An asparagine on one of the target's helices sits at the center of this site, touched by both the framework and CDR3 of the starting nanobody. The target is a DUF5611 domain-containing protein from Archaea. All structures and effects on binding described here are a prediction model's guesses, presumably reasonable but not measured.

Target sequence: MQQYDIKRGLQENLEKEKLKATAQNVFGKADEKDGKLVISFGALKELKVWSEGKKLCVDTTMDTSVGNDIAAQTIKAYNTFLERVTGLTSKERGKKAQKAAKEGKL

Starting nanobody: QVQLAESGGGLVQPGGSLRLSCSASGGSGEIDAMGWYRQAPGKQRELVASIFLFLGVSTNYADSVKGRFTISRDNVEKRVYLEMNNLKPEDTAVYYCNAIEEDTQYWGQGTQVTVSS

Co-folded model of the target and the binder:
Amino acid sequence: MQQYDIKRGLQENLEKEKLKATAQNVFGKADEKDGKLVISFGALKELKVWSEGKKLCVDTTMDTSVGNDIAAQTIKAYNTFLERVTGLTSKERGKKAQKAAKEGKL
Amino acid sequence: QVQLAESGGGLVQPGGSLRLSCSASGGSGEIDAMGWYRQAPGKQRELVASIFLFLGVSTNYADSVKGRFTISRDNVEKRVYLEMNNLKPEDTAVYYCNAIEEDTQYWGQGTQVTVSS
Repeated sequence: MQQYDIKRGLQENLEKEKLKATAQNVFGKADEKDGKLVISFGALKELKVWSEGKKLCVDTTMDTSVGNDIAAQTIKAYNTFLERVTGLTSKERGKKAQKAAKEGKL
Repeated sequence: QVQLAESGGGLVQPGGSLRLSCSASGGSGEIDAMGWYRQAPGKQRELVASIFLFLGVSTNYADSVKGRFTISRDNVEKRVYLEMNNLKPEDTAVYYCNAIEEDTQYWGQGTQVTVSS
């Protein structure tokens, strides 16, 4: 599981209907189960998305049998989704993820 | 721009071993994947092994090399290795390093591996 901070002024992006609309726009389809969005896209066998407090939460399961073309498309879509929801670029999120990577939680 | 440099190719007898190395330099972002493809004359380029660094670390191998080849990474040097053991004539090909930075793929120049008695 990973958690992402939301840029000031964008907390409404975590509202359930808006979050689902963003996921549908980026990934094409988003189902709902147990209060979480469930997505399958490219190399993401399963992406679960929800909010806790003021943070975006994700849980991912990767399909490592895909080639690098599909992997690149998946990375682009995932980063596009996170940027639209959080207002933070992949590089800005990368600085925050460095702490988690040191702890082996990525 | 990411630049990839391969080394370690050569001529080896069947049953022998080689270790390929690939280093990445340049670029402005995180490397999200690195791996090895190969292309034999008259054939399409095929995946040999990859290591995904996106959302954790995982590896993938072509069925034809499972148990014989091992991909590994040196985080400090932005380098990947391919240990190739029990080499067969069918492994003869040009081996290309591949990397993904964000959503862009980069390719090395290739290194020849020849398995022949």

Numbering is sequential along each chain and follows no antibody scheme. The central residue is target Asn68, whose helix continues through Ala71, Ala72, Ile75, Lys76 and Tyr78, while Thr64 lies in the loop before it. Each variant is built on and compared with the reference, the best design so far.

The first variant combines I100R and D103L in CDR3, where Ile100 rests against target Asn68, Ala71, Ala72 and Ile75, and Asp103 against target Lys76. It ranks about level with the reference, which stays in place. In a shifted pose, Arg100 touches only Ala72 and binder Tyr37 leaves Asn68, while Leu103 spreads over target Ala72, Gln73 and Lys76 and binder Glu102 forms a salt bridge with Lys76. The gains and losses may simply cancel.

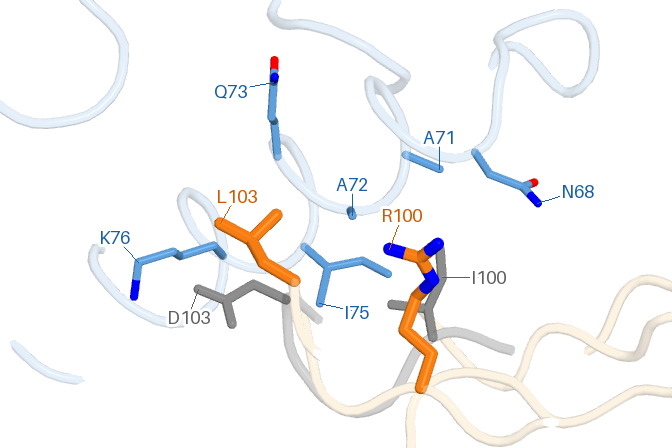
I100R and D103L beside target Asn68, Ala72, Ile75 and Lys76, with old side chains in gray, new ones in orange and target residues in blue. In every panel, a dashed line is a polar contact in that particular model; the text goes by what most predictions agree on, which may be fewer bonds.

S28D changes a CDR1 serine that only grazes target Lys91. The calculation has no real preference, and the edit is left behind. Asp28 makes a salt bridge with Lys91, but a charge pair at the rim, competing with water, probably adds little.

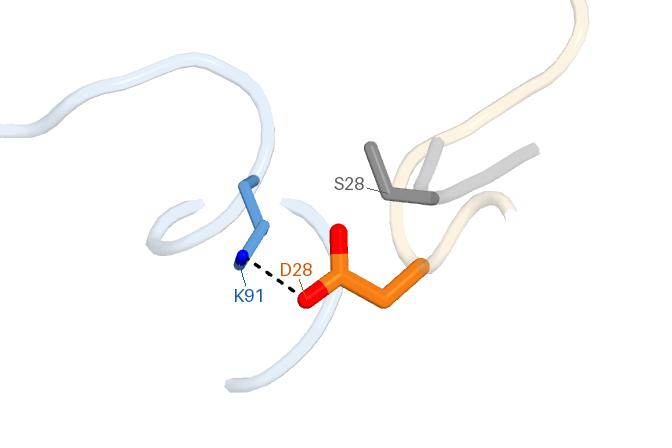
S28D next to target Lys91.

S50Y and Q105E come together. Ser50 in CDR2 brushes target Asn68, while Gln105 in CDR3 lies against Asn68 and hydrogen-bonds to target Asp69. The pair ranks lower and is dropped. No reliable pose emerges; tyrosine may be too bulky, or glutamate may be repelled by Asp69, and the two effects cannot be separated.

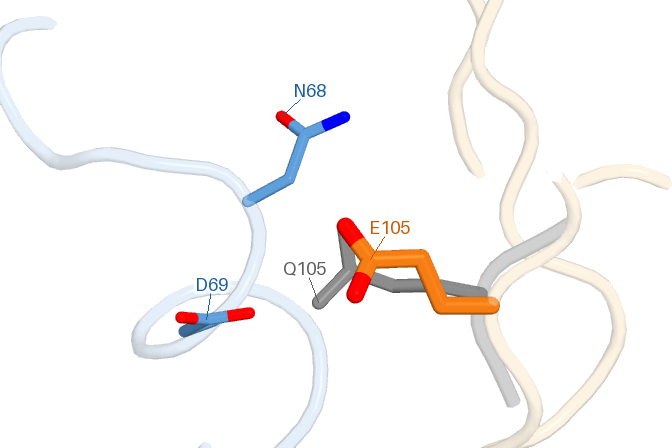
Q105E near target Asn68 and Asp69, with the variant laid onto the reference pose.

N98A replaces a CDR3 asparagine that touches and hydrogen-bonds to target Asn68. The calculation disfavors it, so Asn98 stays. The nanobody can no longer be placed with confidence, plausibly because a methyl group neither fills the same space nor offers Asn68 a polar partner.

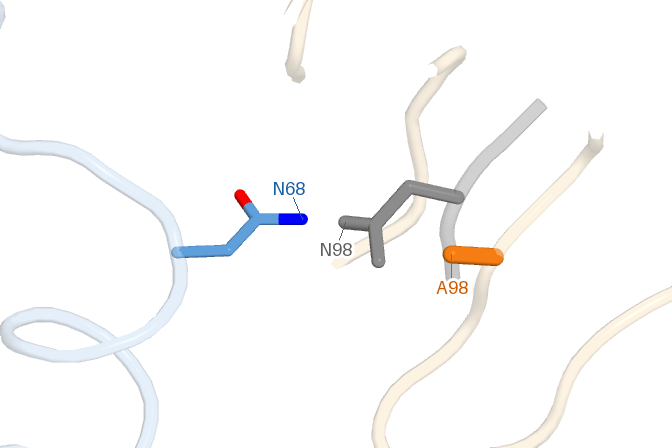
N98A opposite target Asn68.

F52W and F54W enlarge two CDR2 aromatics: Phe52 sits on target Ala71, and Phe54 on target Ile75 and Tyr78. This variant ranks higher and becomes the reference. Trp52 keeps Ala71, extends across target Ala43, Met62, Asp63, Thr64 and Val66, and hydrogen-bonds to Asn68. Trp54 adds target Leu44, Met62 and Thr74 to the old contacts. The larger rings appear to cover a mostly nonpolar surface that phenylalanine only partly reaches, although this variant cannot divide the credit between them.

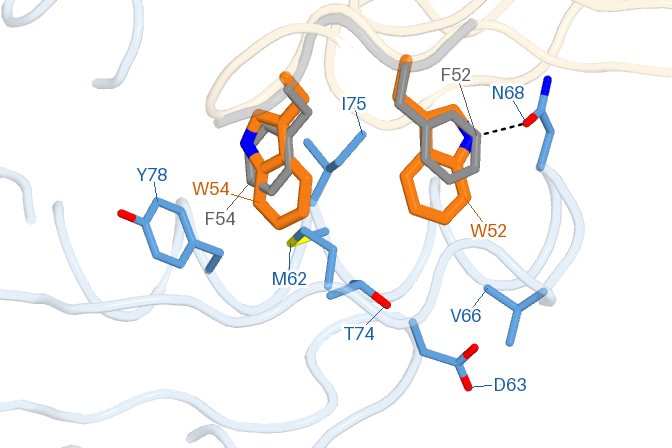
F52W and F54W among target Met62, Val66, Asn68, Thr74, Ile75 and Tyr78.

S50H alters the CDR2 serine that lightly touches target Asn68. It is favored by the calculation and carried forward. His50 hydrogen-bonds to the backbone of target Thr64. Histidine seems long enough to reach the target loop, which serine does not, while being more compact than the tyrosine tried earlier.

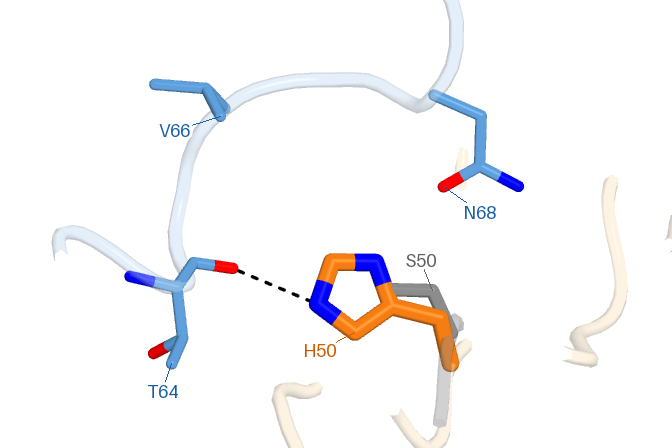
S50H with target Thr64, Val66 and Asn68.

I100Q and E102D both fall in CDR3, where Ile100 covers the target helix from Asn68 to Ile75 and Glu102 skims target Ile75, Ser90 and Lys91. The variant ranks far lower and is set aside. With no dependable pose, the reason is conjecture: a polar amide may suit the alanine and isoleucine surface poorly, and the shorter acid may also cost something.

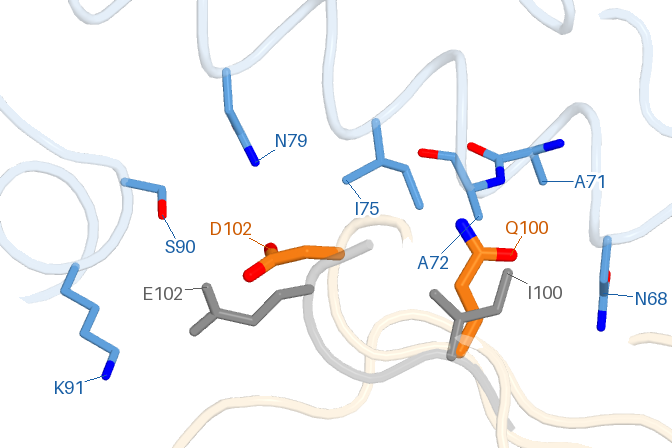
I100Q and E102D laid onto the reference pose, near target Asn68, Ala71, Ala72, Ile75, Ser90 and Lys91.

In CDR2, W54R is paired with S58T. Trp54 lies among target Leu44, Met62, Thr74, Ile75 and Tyr78, whereas Ser58 just reaches target Thr64. The calculation strongly disfavors the pair, and neither edit is kept. The pose becomes uncertain. A charge placed in that hydrophobic patch is the likelier cause, though the threonine is not tested alone.

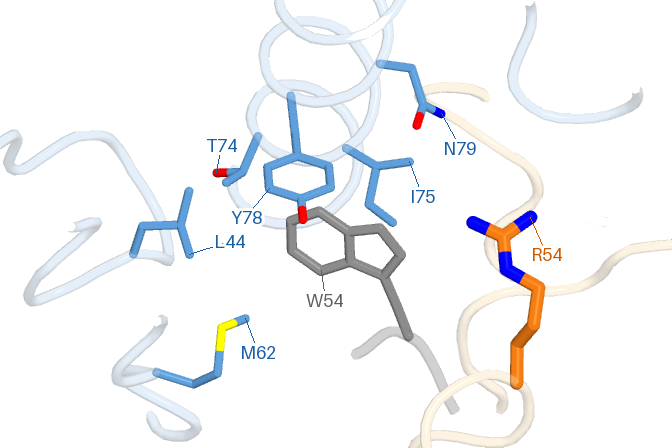
W54R laid onto the reference pose, with target Leu44, Met62, Thr74, Ile75 and Tyr78.

W52Y exchanges the tryptophan that spans target Ala43, Met62, the Thr64 loop and Ala71 and hydrogen-bonds to Asn68. It ranks far below the reference, which keeps Trp52. The model settles on no trustworthy placement, suggesting that an aromatic ring with a hydrogen-bond donor is not enough and that the indole's size and shape matter.

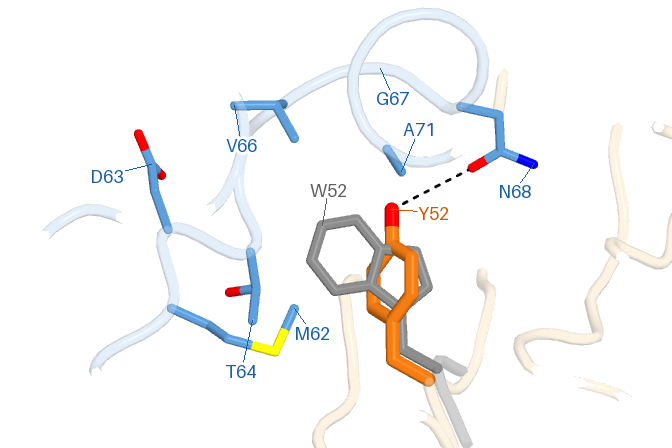
W52Y beside target Met62, Thr64, Val66, Asn68 and Ala71.

D103L, now on its own, replaces the CDR3 aspartate lying against target Lys76. It is strongly disfavored and discarded. Leu103 touches both Ile75 and Lys76 of the target, while binder Ile100 loses Ala71. These small changes hardly explain so large a drop. The same leucine was tolerated alongside I100R in the starting design, so its effect apparently depends on its surroundings.

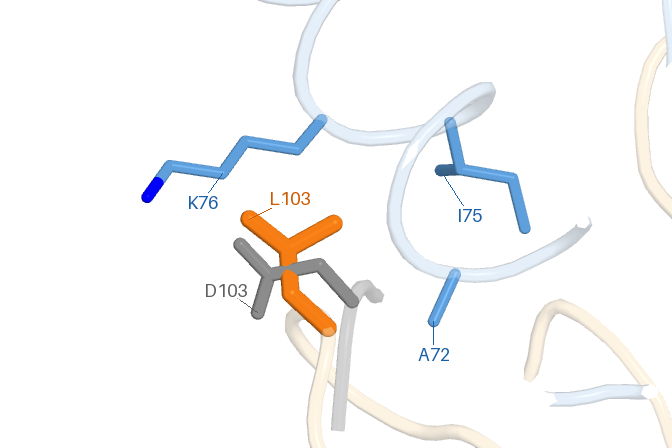
D103L facing target Ala72, Ile75 and Lys76.

W52V puts a short, branched side chain in place of the indole that bridges the target's Thr64 loop and Ala71. This variant ranks far lower and is not retained. No credible pose is found, and valine presumably cannot span that distance. Together with the tyrosine result, this indicates that the reference depends on Trp52.

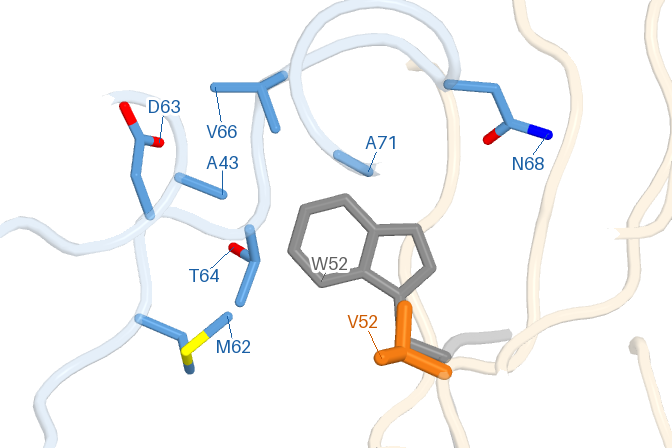
W52V with target Ala43, Met62, Thr64, Val66 and Ala71.

D103S makes the binder's neighbor of target Lys76 small and neutral. The calculation favors it, and it becomes the reference. Ser103 contacts target Ile75 and Lys76. Elsewhere, binder Tyr37 settles against Asn68, and binder Gln105 hydrogen-bonds to Asn68 and reaches Ala72, although Trp52 gives up its own bond to Asn68. Since leucine also removes the charge, smaller size is the more plausible benefit, perhaps letting CDR3 seat better on the helix.

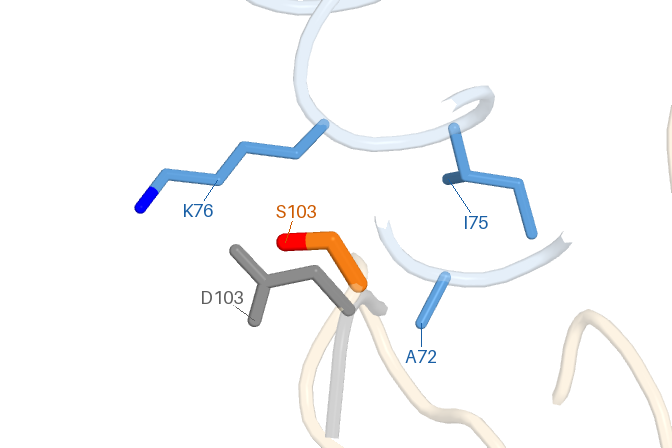
D103S beside target Ala72, Ile75 and Lys76.

S58D and S103G change two serines, one in CDR2 at the edge of target Thr64 and one in CDR3 against target Ile75 and Lys76. The variant ranks higher, and both edits are carried forward. Asp58 rests on Thr64 and hydrogen-bonds to it, while Gly103 makes only faint contact with the helix. Binder Asn60 gains a hydrogen bond to Thr64 and shifts its packing to target Ser65, and binder Glu102 bonds to target Ser90. The gain could come from the polar network at the loop, the extra room in CDR3, or both.

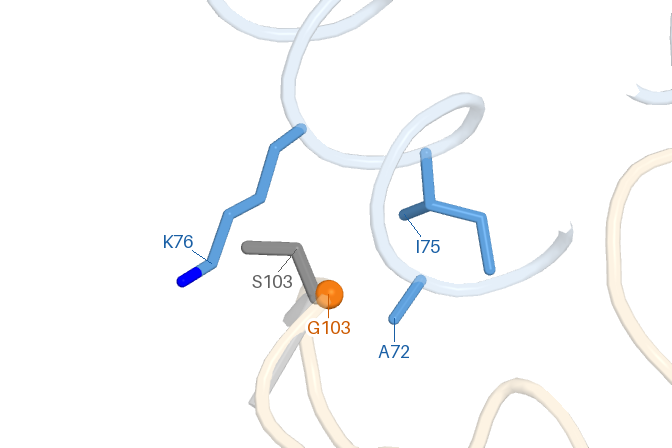
S103G near target Ala72, Ile75 and Lys76.

N98Y places a large ring where binder Asn98 touches target Asn68. It is disfavored, and the reference stands. Tyr98 still touches Asn68, so the contacts do not explain the loss.

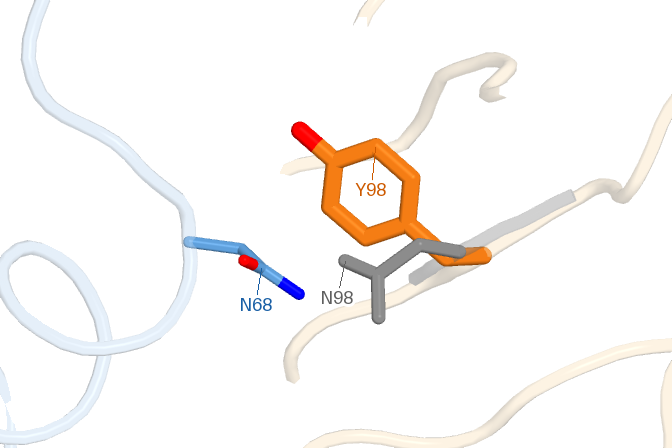
N98Y next to target Asn68.

L53D changes a CDR2 leucine that has no consistent contact with the target. The result ranks lower and is dropped. Asp53 finds no steady partner either, but binder Asp58 and Asn60 lose hydrogen bonds to target Thr64, and Asn60 leaves Ser65. Leu53 may therefore help indirectly, by shaping CDR2.

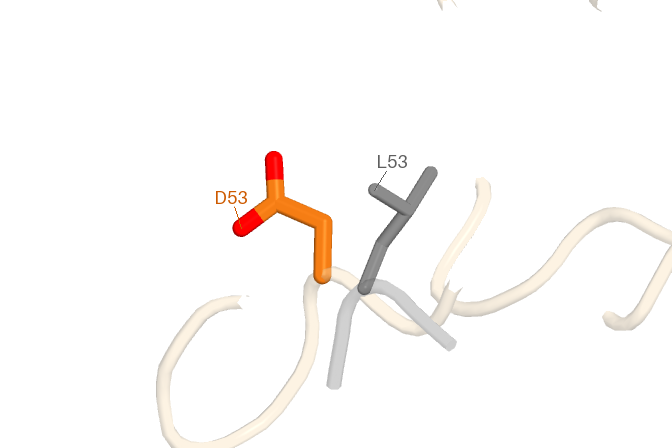
L53D, with no target residue close enough to be drawn.

E102D and G103S shorten the CDR3 acid that hydrogen-bonds to target Ser90 and add a side chain where glycine skims target Ala72, Ile75 and Lys76. The calculation strongly disfavors this combination, which is not adopted. Asp102 keeps the Ser90 bond and Ser103 meets Ile75 and Lys76, but binder Asp58 and Asn60 lose hydrogen bonds to Thr64. A change in CDR3 seems able to unsettle the other side of the interface.

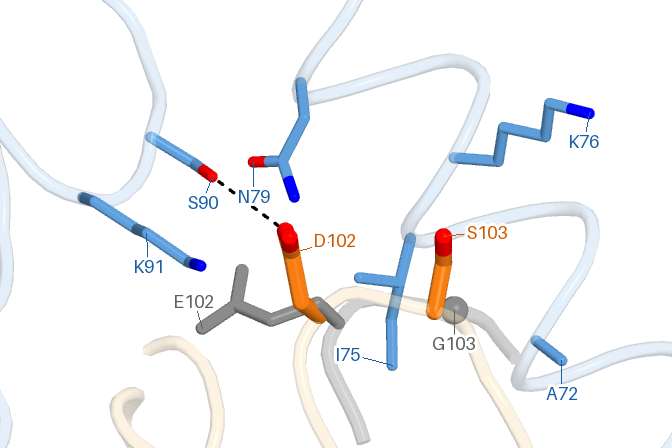
E102D and G103S with target Ile75, Lys76, Ser90 and Lys91.

L53D is next combined with G103S, altering the leucine that lacks a steady target partner and the glycine that grazes the helix. This variant ranks far lower, leaving the reference unchanged. The pose shifts: Ser103 bonds to the backbone of target Lys76, binder Tyr37 loses packing and a hydrogen bond at Asn68, and Asp58 loses its bond to Thor64. The drop is larger than for L53D alone, which suggests that glycine at 103 has value of its own.

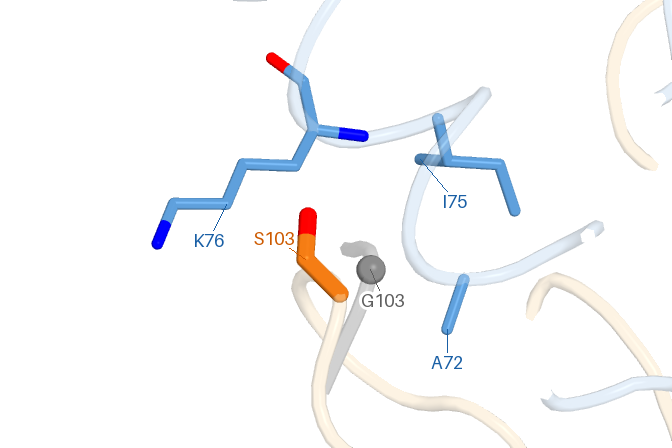
G103S, in the variant that also carries L53D, beside target Ala72, Ile75 and Lys76.

N98D with G103S changes the binder asparagine against target Asn68 and that same lightly touching glycine. The pair ranks lower and is not kept. Asp98 gains a hydrogen bond to Asn68, but the pose moves, and binder Tyr37 and Asp58 again lose bonds to Asn68 and Thr64 respectively. Those losses also appear in the previous variant, so the aspartate cannot be singled out.

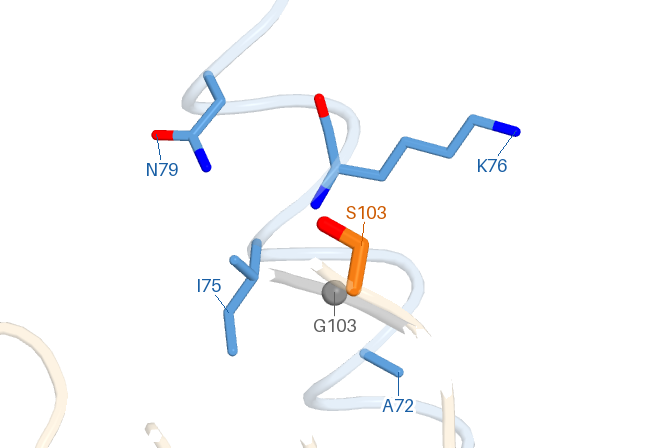
G103S, in the variant that also carries N98D, near target Ala72, Ile75, Lys76 and Asn79.

The best design overall carries S50H, F52W, F54W, S58D and D103G. It ranks far higher than the starting nanobody, and its interface is predicted with confidence.

Final nanobody: QVQLAESGGGLVQPGGSLRLSCSASGGSGEIDAMGWYRQAPGKQRELVAHIWLWLGVDTNYADSVKGRFTISRDNVEKRVYLEMNNLKPEDTAVYYCNAIEEGTQYWGQGTQVTVSS

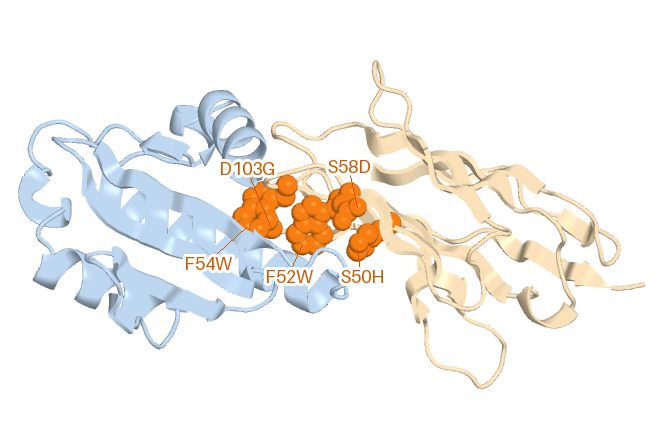
The whole final complex, with the target in pale blue, the binder in pale orange and the side chains that differ from the start as orange spheres.

Against this target, the predictions favor a broad hydrophobic contact from CDR2. Binder Trp52 spans target Ala43, Met62, Val66 and Ala71, Trp54 covers Met62, Thr74, Ile75 and Tyr78, and Leu55 meets Thr60 and Tyr78. In CDR3, Ile100 adds a nonpolar side chain over target Ala71 and Ala72. Two polar anchors on the target complete the site: Asn68, met by binder Tyr37, Asn98 and Gln105, and Thr64, hydrogen-bonded by binder His50, Asp58 and Asn60. Binder position 103 does best when very small, next to a Glu102 that reaches target Ser90.

The calculation disfavors tyrosine or valine at binder position 52, alanine or tyrosine at 98, aspartate at 53 and, as a lone edit, leucine at 103. Tyr50, Arg54, Gln100, Asp102 and Glu105 in the binder are also suspect, though each is seen only in a pair. A new salt bridge at the rim brings no clear predicted gain, and added contacts tend not to pay when the hydrogen bonds around target Asn68 and Thr64 are lost in exchange.